Changing a nanobody against an L,D-TPase catalytic domain-containing protein

The target was an L,D-TPase catalytic domain-containing protein from Bdellovibrionales bacterium RIFOXYC1_FULL_39_130.

Target sequence: MPELVEERSPNQKADLIFISKSTRQLFLMKNGEAFKEYRISLGLNPTGSKLYKGDFRTPEGLYTISAHEPNSDYHKALRISYPDKNDIKRANDLSKSPGGDIMIHGETNDPGILAKILEALGFENYEDISNDFIYRFNWTRGCIAVRNNEVEEIYNAVKDGTKIWIQP

Starting nanobody, numbered sequentially along the chain: QVQLQESGGGLVQAGGSLRLSCAASGRTDGLEVMAWFRQTPGKEREFVAAIWMGSGNTLYADSVKGRLTISRGNAKNTVSLQMNVLKPDDTAVYYCAAIYVDGDDVTRYWGQGTQVTVSS

Predicted starting complex, target first:
């Protein structure tokens, strides 16, 4: 786990995004040093790398930021280069689609499957659960979610082609 | 055909402890959450505790925080409920639940229940 150093300016750029799935952290890195960190939400199934569409897992490995999406249903988004050739082969060996559309994105008003799970547990109104509680959970289908102001910071700190390293 | 096998219920004196266990079988994938509920006669089944099987995140009813602990068991698709400092008000039938997710479909299955009786 990288140690956080102070950000040298409000517009500092990152040359690497480092994600630890086990600690649910995203770090903005420059020259081997972390200067920003964020708590993240992962796919509903947070253990193990994504193998195919619909497994609710977040990919593991080395990817790149392939696009900036300024107009997202989740505020803003950064597209990740999943699936790569190995991801496609692995899914095809299982006779499944690898999926796609894996992003770093902002908030939603309706976390979908998490809301249905909470309803099945007897919570009739998802909004009885505080926003801080929601960010304790992994609620995506495989994307990496942060708060709206946080995705704006990340969006502005990286460019397309920036490497992203997603570890267990 | 998902089936839930509960065990560990019984009679215990107030202040005592019990450990409930539940195993889910019949589906090989999609199990996301296991949970415990309880029901006293004349009342609706109430939530006690849940655990997300992948992450280990837990959720507890306010009435049981600090006394009851849900955890994943050693065997696959198992959950346990450690019940400490039991009170007569904890007397109920305890039901295991398993929540499966397949795409957008969320399906809950119930066990048959196990009686916990806490005497004064």
């Amino acid at each position: 786990m990288p140690e956080l150093v102070e950000e040298r300016s409000p517009n500092q750029k990152a040359d690497l995004i480092f994600i630890s799935k086990s600690t649910r952290q995203l770090f903005l890195m420059k020259n081997g040093e972390a200067f920003k960190e964020y708590r993240i939400s992962l796919g509903l199934n947070p253990t193990g790398s994504k193998l195919y569409k619909g497994d609710f897992r977040t990919p593991e490995g080395l990817y790149t930021i392939s696009a900036h999406e300024p107009n997202s249903d989740y505020h803003k988004a950064l597209r990740i280069s999943y699936p790569d050739k190995n991801d496609i082969k692995r899914a095809n060996d299982l006779s499944k689609s690898p999926g796609g559309d894996i992003m770093i994105h902002g908030e939603t008003n309706d976390p979908g499957i998490l809301a249905k799970i909470l309803e099945a547990l007897g919570f009739e109104n998802y909004e009885d659960i505080s926003n801080d509680f929601i960010y304790r959970f992994n609620w995506t289908r495989g994307c990496i979610a942060v708060r709206n102001n946080e995705v704006e910071e990340i969006y502005n700190a990286v460019k397309d082609g920036t490497k992203i390293w997603i570890q267990p | 055909q998902v089936q839930l096998q509960e065990s560990g219920g019984g009679l215990v004196q107030a202040g005592g402890s019990l450990r409930l266990s539940c195993a889910a079988s019949g589906r090989t994938d999609g199990l996301e959450v296991m949970a415990w509920f309880r029901q006293t006669p004349g009342k609706e089944r109430e939530f006690v505790a849940a655990i997300w099987m992948g992450s280990g995140n837990t959720l507890y009813a306010d009435s049981v925080k600090g006394r009851l602990t849900i955890s994943r068991g050693n065997a696959k698709n198992t959950v346990s409920l450690q019940m400490n400092v039991l009170k007569p008000d904890d007397t109920a039938v305890y039901y295991c639940a398993a929540i499966y997710v397949d795409g957008d479909d969320v399906t809950r299955y119930w066990g048959q229940g196990t009686q916990v009786t806490v005497s004064s």

All structures and outcomes here were computed, and no statement about binding was checked by experiment.

The first trial changed the binder's Asp29 to Glu, and the score came out about level. This CDR1 position had no stable contact with the target before or after, so the longer acid had nothing to engage. The starting design remained the incumbent, the best design so far.

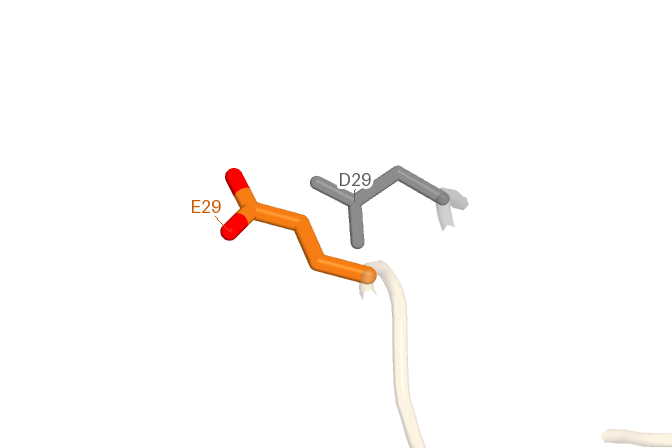
Asp29 to Glu is shown with the old side chain gray and the new one orange; target residues, blue in the close-ups, are too distant to appear here. Each close-up shows one of several predicted models, with close polar atoms joined by dashes; the description keeps to bonds found in a majority of the models.

Trial 2 changed Ala50 to Asn and Leu59 to Asn, both in CDR2, and the variant was less likely to bind, by the model. Ala50 had rested against the target's Leu121, and Leu59 against its Phe123 and Phe133. The variant could not be placed reliably on the target. Polar amides probably suited this greasy surface poorly, though neither change could be blamed individually.

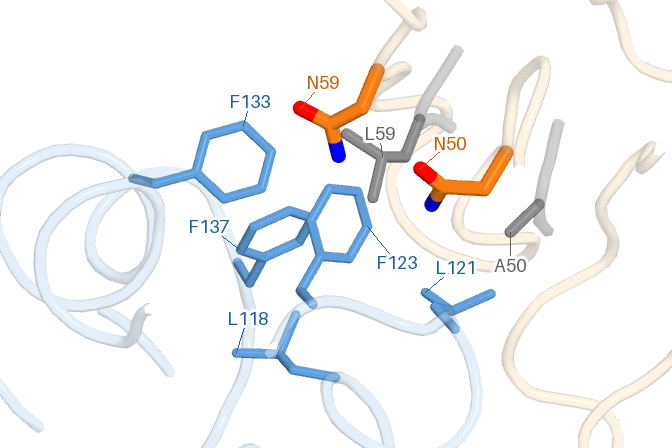
Ala50 to Asn and Leu59 to Asn are shown with the target's Leu118, Leu121, Phe123, Phe133 and Phe137.

In trial 3, Leu59 to Gln was computed to be roughly neutral. Glutamine kept the contact with the target's Phe133 but lost Phe123, and the binder's framework residue Phe47 lost touch with the target's Leu121. A polar residue was therefore tolerated here, perhaps because glutamine's methylene groups could still lie against an aromatic ring.

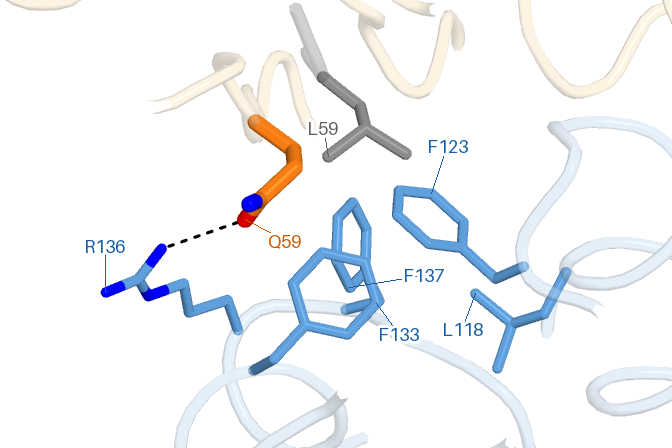
Leu59 to Gln is shown near the target's Phe123, Phe133 and Phe137.

Trial 4 paired Asn57 to Ile with Ile99 to Val and was expected to leave affinity much as it was. In CDR2, Asn57 had hydrogen-bonded to the backbone of the target's Arg136 and touched Phe137. Isoleucine traded that bond for packing against Phe133, Arg136 and Phe137. In CDR3, the shorter Val99 kept the target's Ile117 and Ala120 but no longer reached Leu121. Gains and losses may have cancelled.

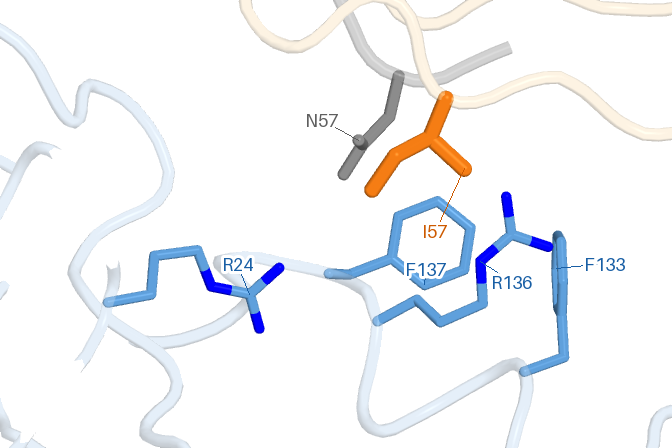
Asn57 to Ile is shown beside the target's Phe133, Arg136 and Phe137.

Ser55 to Tyr and Leu59 to Phe came together in trial 5, which was neither superior nor inferior by the score. In CDR2, Ser55 had touched the target's Pro46. Tyrosine kept that contact and also reached Asn138, forming a hydrogen bond to it. Phe59 met the same target rings as leucine had, Phe123 and Phe133. The added bulk brought no evident return.

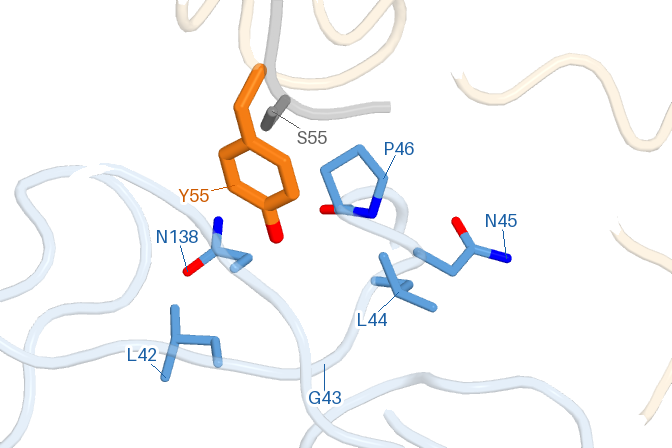
Ser55 to Tyr is shown along the target loops that include Pro46 and Asn138.

Trial 6 changed Asp29 to Ser and Asn57 to Ser, leaving the design about as likely to bind, by the model. Position 29 again had no lasting partner. Ser57 stayed against the target's Phe137 but lacked the hydrogen bond to the Arg136 backbone, another sign that this bond was dispensable.

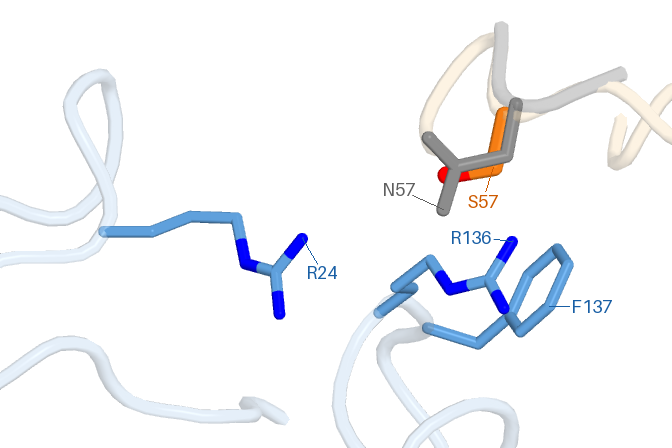
Asn57 to Ser is shown with the target's Arg24, Arg136 and Phe137.

With Asp104 to Asn, trial 7 was expected to be a binder of similar strength. This CDR3 aspartate had formed a salt bridge with the target's Arg141 and, through its own backbone, a hydrogen bond to Lys116. Asparagine preserved the backbone bond and met Arg141 with a hydrogen bond instead. A neutral polar partner apparently served about as well as a charged one.

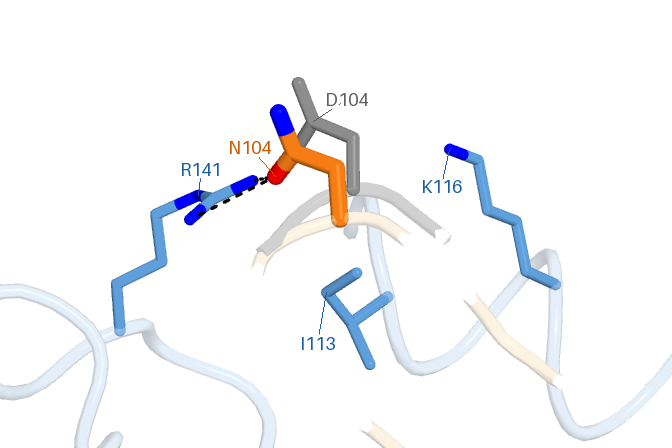
Asp104 to Asn is shown among the target's Ile113, Lys116 and Arg141.

Trial 8 combined Thr58 to Ile with Leu59 to Gly and was computed to be unfavorable. The backbone of Thr58 had hydrogen-bonded to the target's Arg136, while Leu59 had covered Phe123 and Phe133. No dependable binding arrangement emerged for the variant. Glycine would have left those rings bare and might have loosened the strand, but the isoleucine could also have contributed.

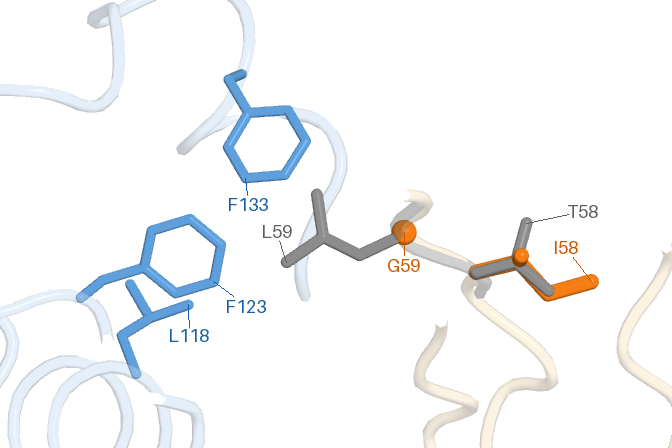
Thr58 to Ile and Leu59 to Gly are overlaid on the earlier design's pose, near the target's Leu118, Phe123 and Phe133.

Trial 9 joined Ser55 to Tyr with Asp104 to Glu, and the score hardly moved. Tyrosine again extended from the target's Pro46 to Asn138, this time without a hydrogen bond. Glu104 reproduced aspartate's bond to Lys116 and its salt bridge with Arg141, suggesting that the site allowed some freedom in side-chain length.

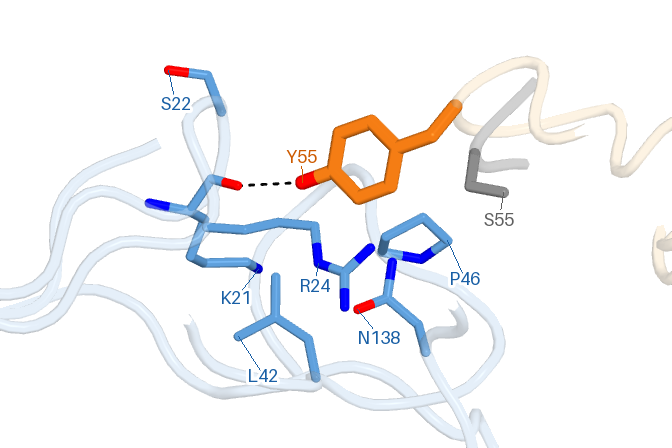
Ser55 to Tyr is shown with target residues including Leu42, Pro46 and Asn138.

Gly103 to His, in trial 10, was expected neither to enhance nor to reduce affinity. This CDR3 glycine had only grazed the target's Phe56, Ile113 and Arg141, and histidine merely brushed its Gly54, Phe56 and Ile113. There was room for a ring, but it found no firm partner. The starting design was still the incumbent.

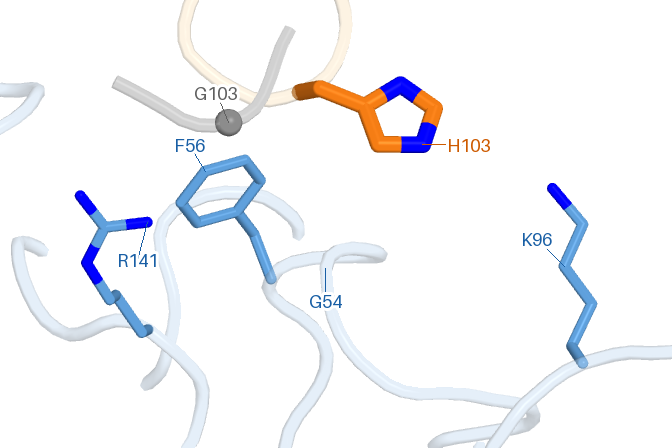
Gly103 to His is shown near the target's Gly54, Phe56, Lys96 and Arg141.

Trial 11 changed Ser55 to Asp and was expected to be a far stronger binder. Aspartate gave up serine's contact with the target's Pro46 and hydrogen-bonded to Asn138, whose amide is a natural partner for a carboxylate. Elsewhere, the binder's Glu32 and Val101 both came to rest on the target's Leu44. Tyrosine had also bonded to Asn138 in trial 5 without a gain, so the bond alone was probably not the explanation. The short, charged side chain may have seated the neighboring loops better. This variant became the incumbent.

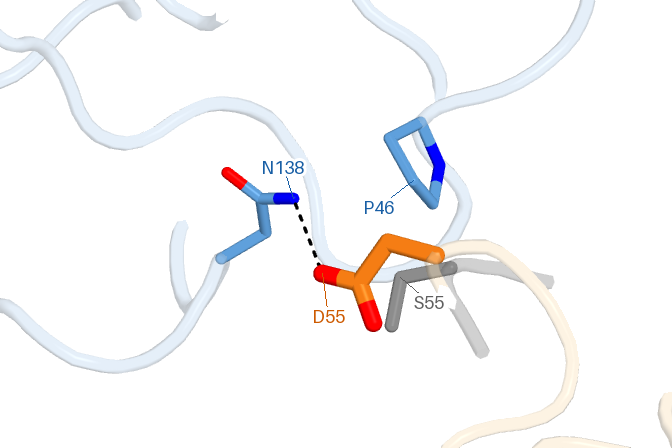
Ser55 to Asp is shown with the target's Pro46 and Asn138.

In trial 12, Leu31 to Pro scored on a par with the new incumbent. Neither side chain made lasting contact with the target from this CDR1 position. The binder's Ile99 slipped off the target's Ile117 at no apparent cost, and the proline was not carried forward.

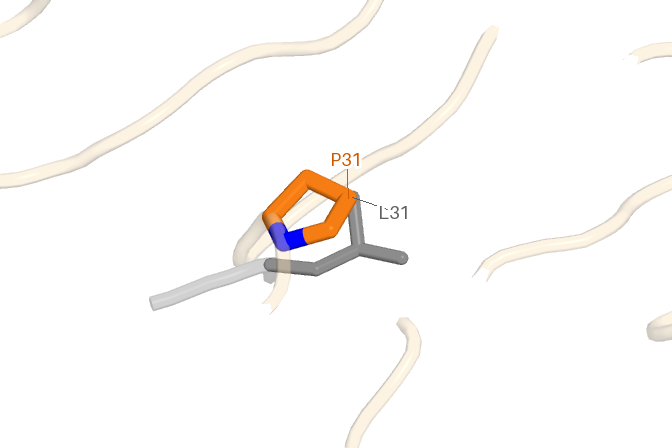
Leu31 to Pro is shown with no target residue near enough to be drawn.

Trial 13 changed the binder's Gly54 to Tyr and Gly103 to Asp, and the pair was expected to enhance affinity. Gly54, in CDR2, had only skimmed the target's Thr47, whereas tyrosine lay against Asn45 and Pro46. Asp103 turned a glancing contact with the target's Arg141 into a salt bridge. Meanwhile the binder's Ile99 lost the target's Ile117, and Val101 lost Leu44. Both new side chains made useful-looking contacts where glycine had offered little, but their shares could not be separated. Both joined Asp55 in the incumbent.

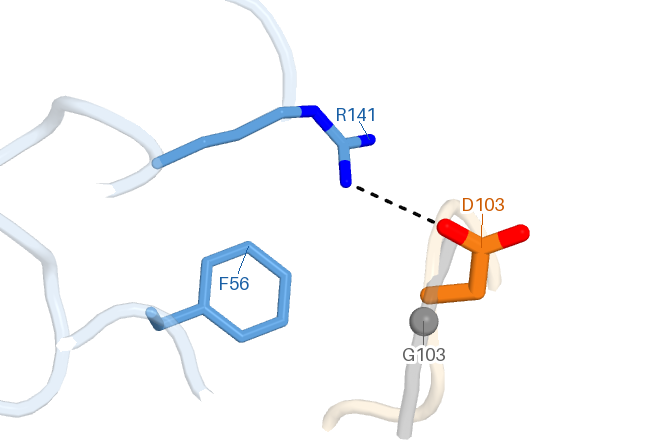
Gly103 to Asp is shown with the target's Phe56 and Arg141.

Trp52 to Phe, in trial 14, was computed to make little difference. In the incumbent, this CDR2 tryptophan sat against the target's Ile117, Leu121 and Phe137. Phenylalanine lost Leu121 but picked up Leu44 and Leu114, while the binder's Tyr54 drew away from the target's Pro46. Either aromatic ring seemed to suit this hydrophobic patch, and the incumbent stood.

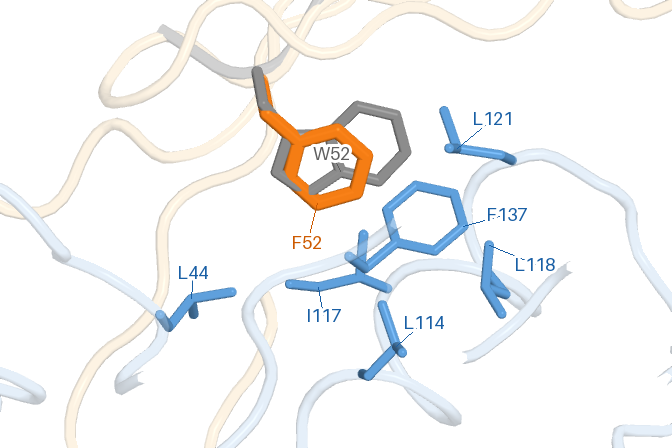
Trp52 to Phe is shown among the target's Leu44, Leu114, Ile117, Leu121 and Phe137.

Trial 15 combined Glu32 to Phe with Trp52 to Phe and was superior by the score. In CDR1, Glu32 had touched only the target's Leu44, while phenylalanine reached Leu44, Phe56 and Ile117. Phe52 lay against Leu114, Ile117 and Phe137. The binder's Leu59 gained the target's Phe137 and Ile99 regained Ile117, although Tyr54 lost Pro46. Since Phe52 alone had been neutral, the gain pointed to position 32, where a ring replaced a charge among nonpolar neighbors. Whether it needed the smaller ring at 52 was untested. Both changes entered the incumbent.

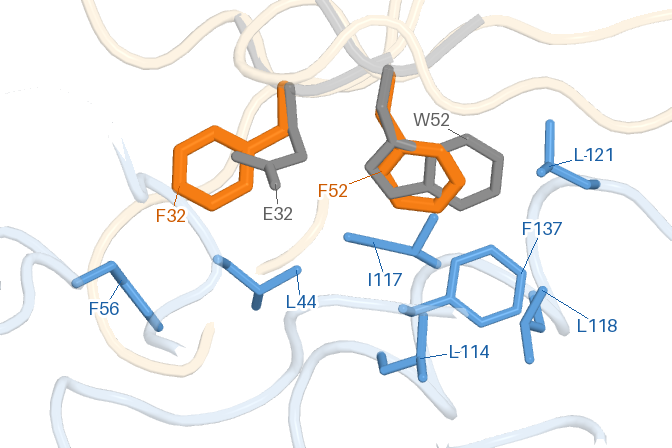
Glu32 to Phe and Trp52 to Phe are shown with the target's Leu44, Phe56, Leu114, Ile117 and Phe137.

Trial 16 changed Phe32 to Gly and Tyr54 to Leu, giving what was expected to be a weaker binder. Glycine abandoned the target's Leu44, Phe56 and Ile117, whereas Leu54 kept tyrosine's contact with Asn45. The binder's Val33 picked up the target's Ile117 and Val101 picked up Leu44, but Ile99 lost Ile117. The missing ring at 32 was the likelier cause, though it was not isolated. Neither change was kept.

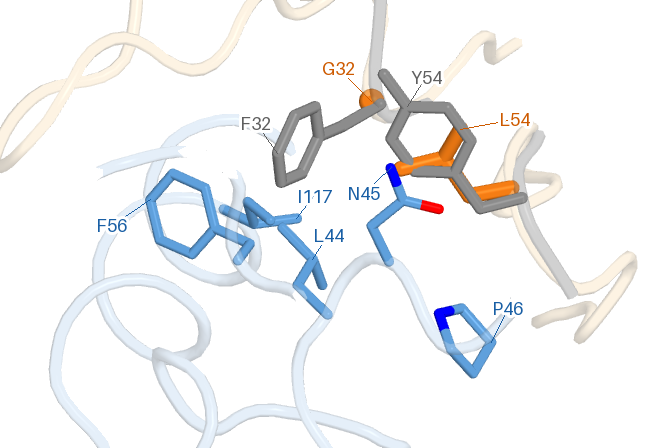
Phe32 to Gly and Tyr54 to Leu are shown with the target's Leu44, Asn45, Pro46, Phe56 and Ile117.

Trial 17 changed Asn57 to Val and Asp103 to Met, and predicted affinity stayed about the same. Valine retained the target's Phe137 without the bond to the Arg136 backbone. Methionine lost the salt bridge with Arg141 but kept the hydrogen bond that the binder's backbone at 103 now made to that residue. The charge therefore seemed inessential, a caution against crediting it for trial 13.

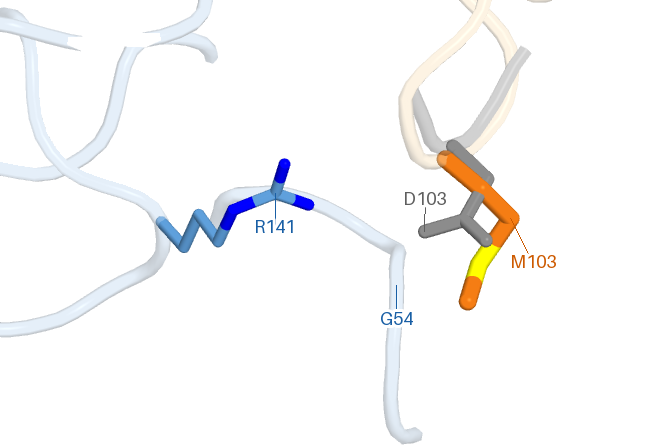
Asp103 to Met is shown beside the target's Gly54 and Arg141.

The best design overall came from trial 15 and carried Glu32 to Phe, Trp52 to Phe, Gly54 to Tyr, Ser55 to Asp and Gly103 to Asp. It was far superior to the start by the score, with a confidently predicted interface.

Final sequence: QVQLQESGGGLVQAGGSLRLSCAASGRTDGLFVMAWFRQTPGKEREFVAAIFMYDGNTLYADSVKGRLTISRGNAKNTVSLQMNVLKPDDTAVYYCAAIYVDDDDVTRYWGQGTQVTVSS

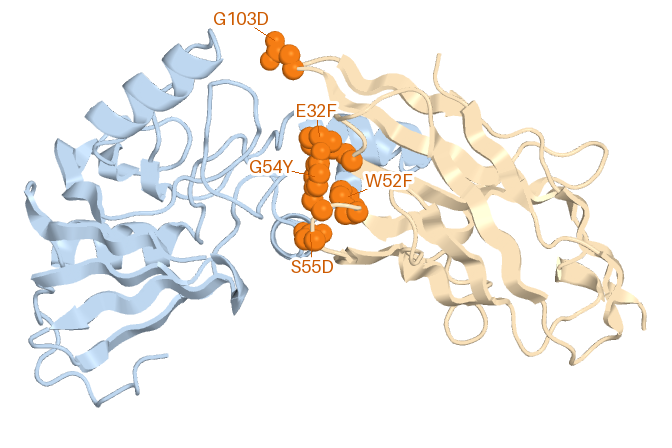
The whole final complex is shown with the target pale blue, the binder pale orange and the side chains that differ from the start as orange spheres.

For this target, the predictions favored broad nonpolar cover of the helical residues Ile113, Leu114, Ile117 and Leu121 and the nearby Leu44, Phe56, Phe123, Phe133 and Phe137. The binder supplied it with phenylalanine at 32, either tested aromatic at 52, and Leu59, supported by Val33, Phe37, Phe47, Ala50, Ile99, Val101 and Val106.

Around that core, the clearest predicted preference was for aspartate at binder position 55, facing the target's Asn138. Tyr54 and Asp103 were favored as a pair. Near the target's Arg141, backbone hydrogen bonds from 103 and 104 persisted while either charge appeared replaceable. Binder positions 29, 31 and 57 tolerated everything tried. The predictions argued against asparagines at 50 and 59 together, and against the combinations that stripped 32 or 59 down to glycine, all of which took nonpolar side chains away from the target's hydrophobic face.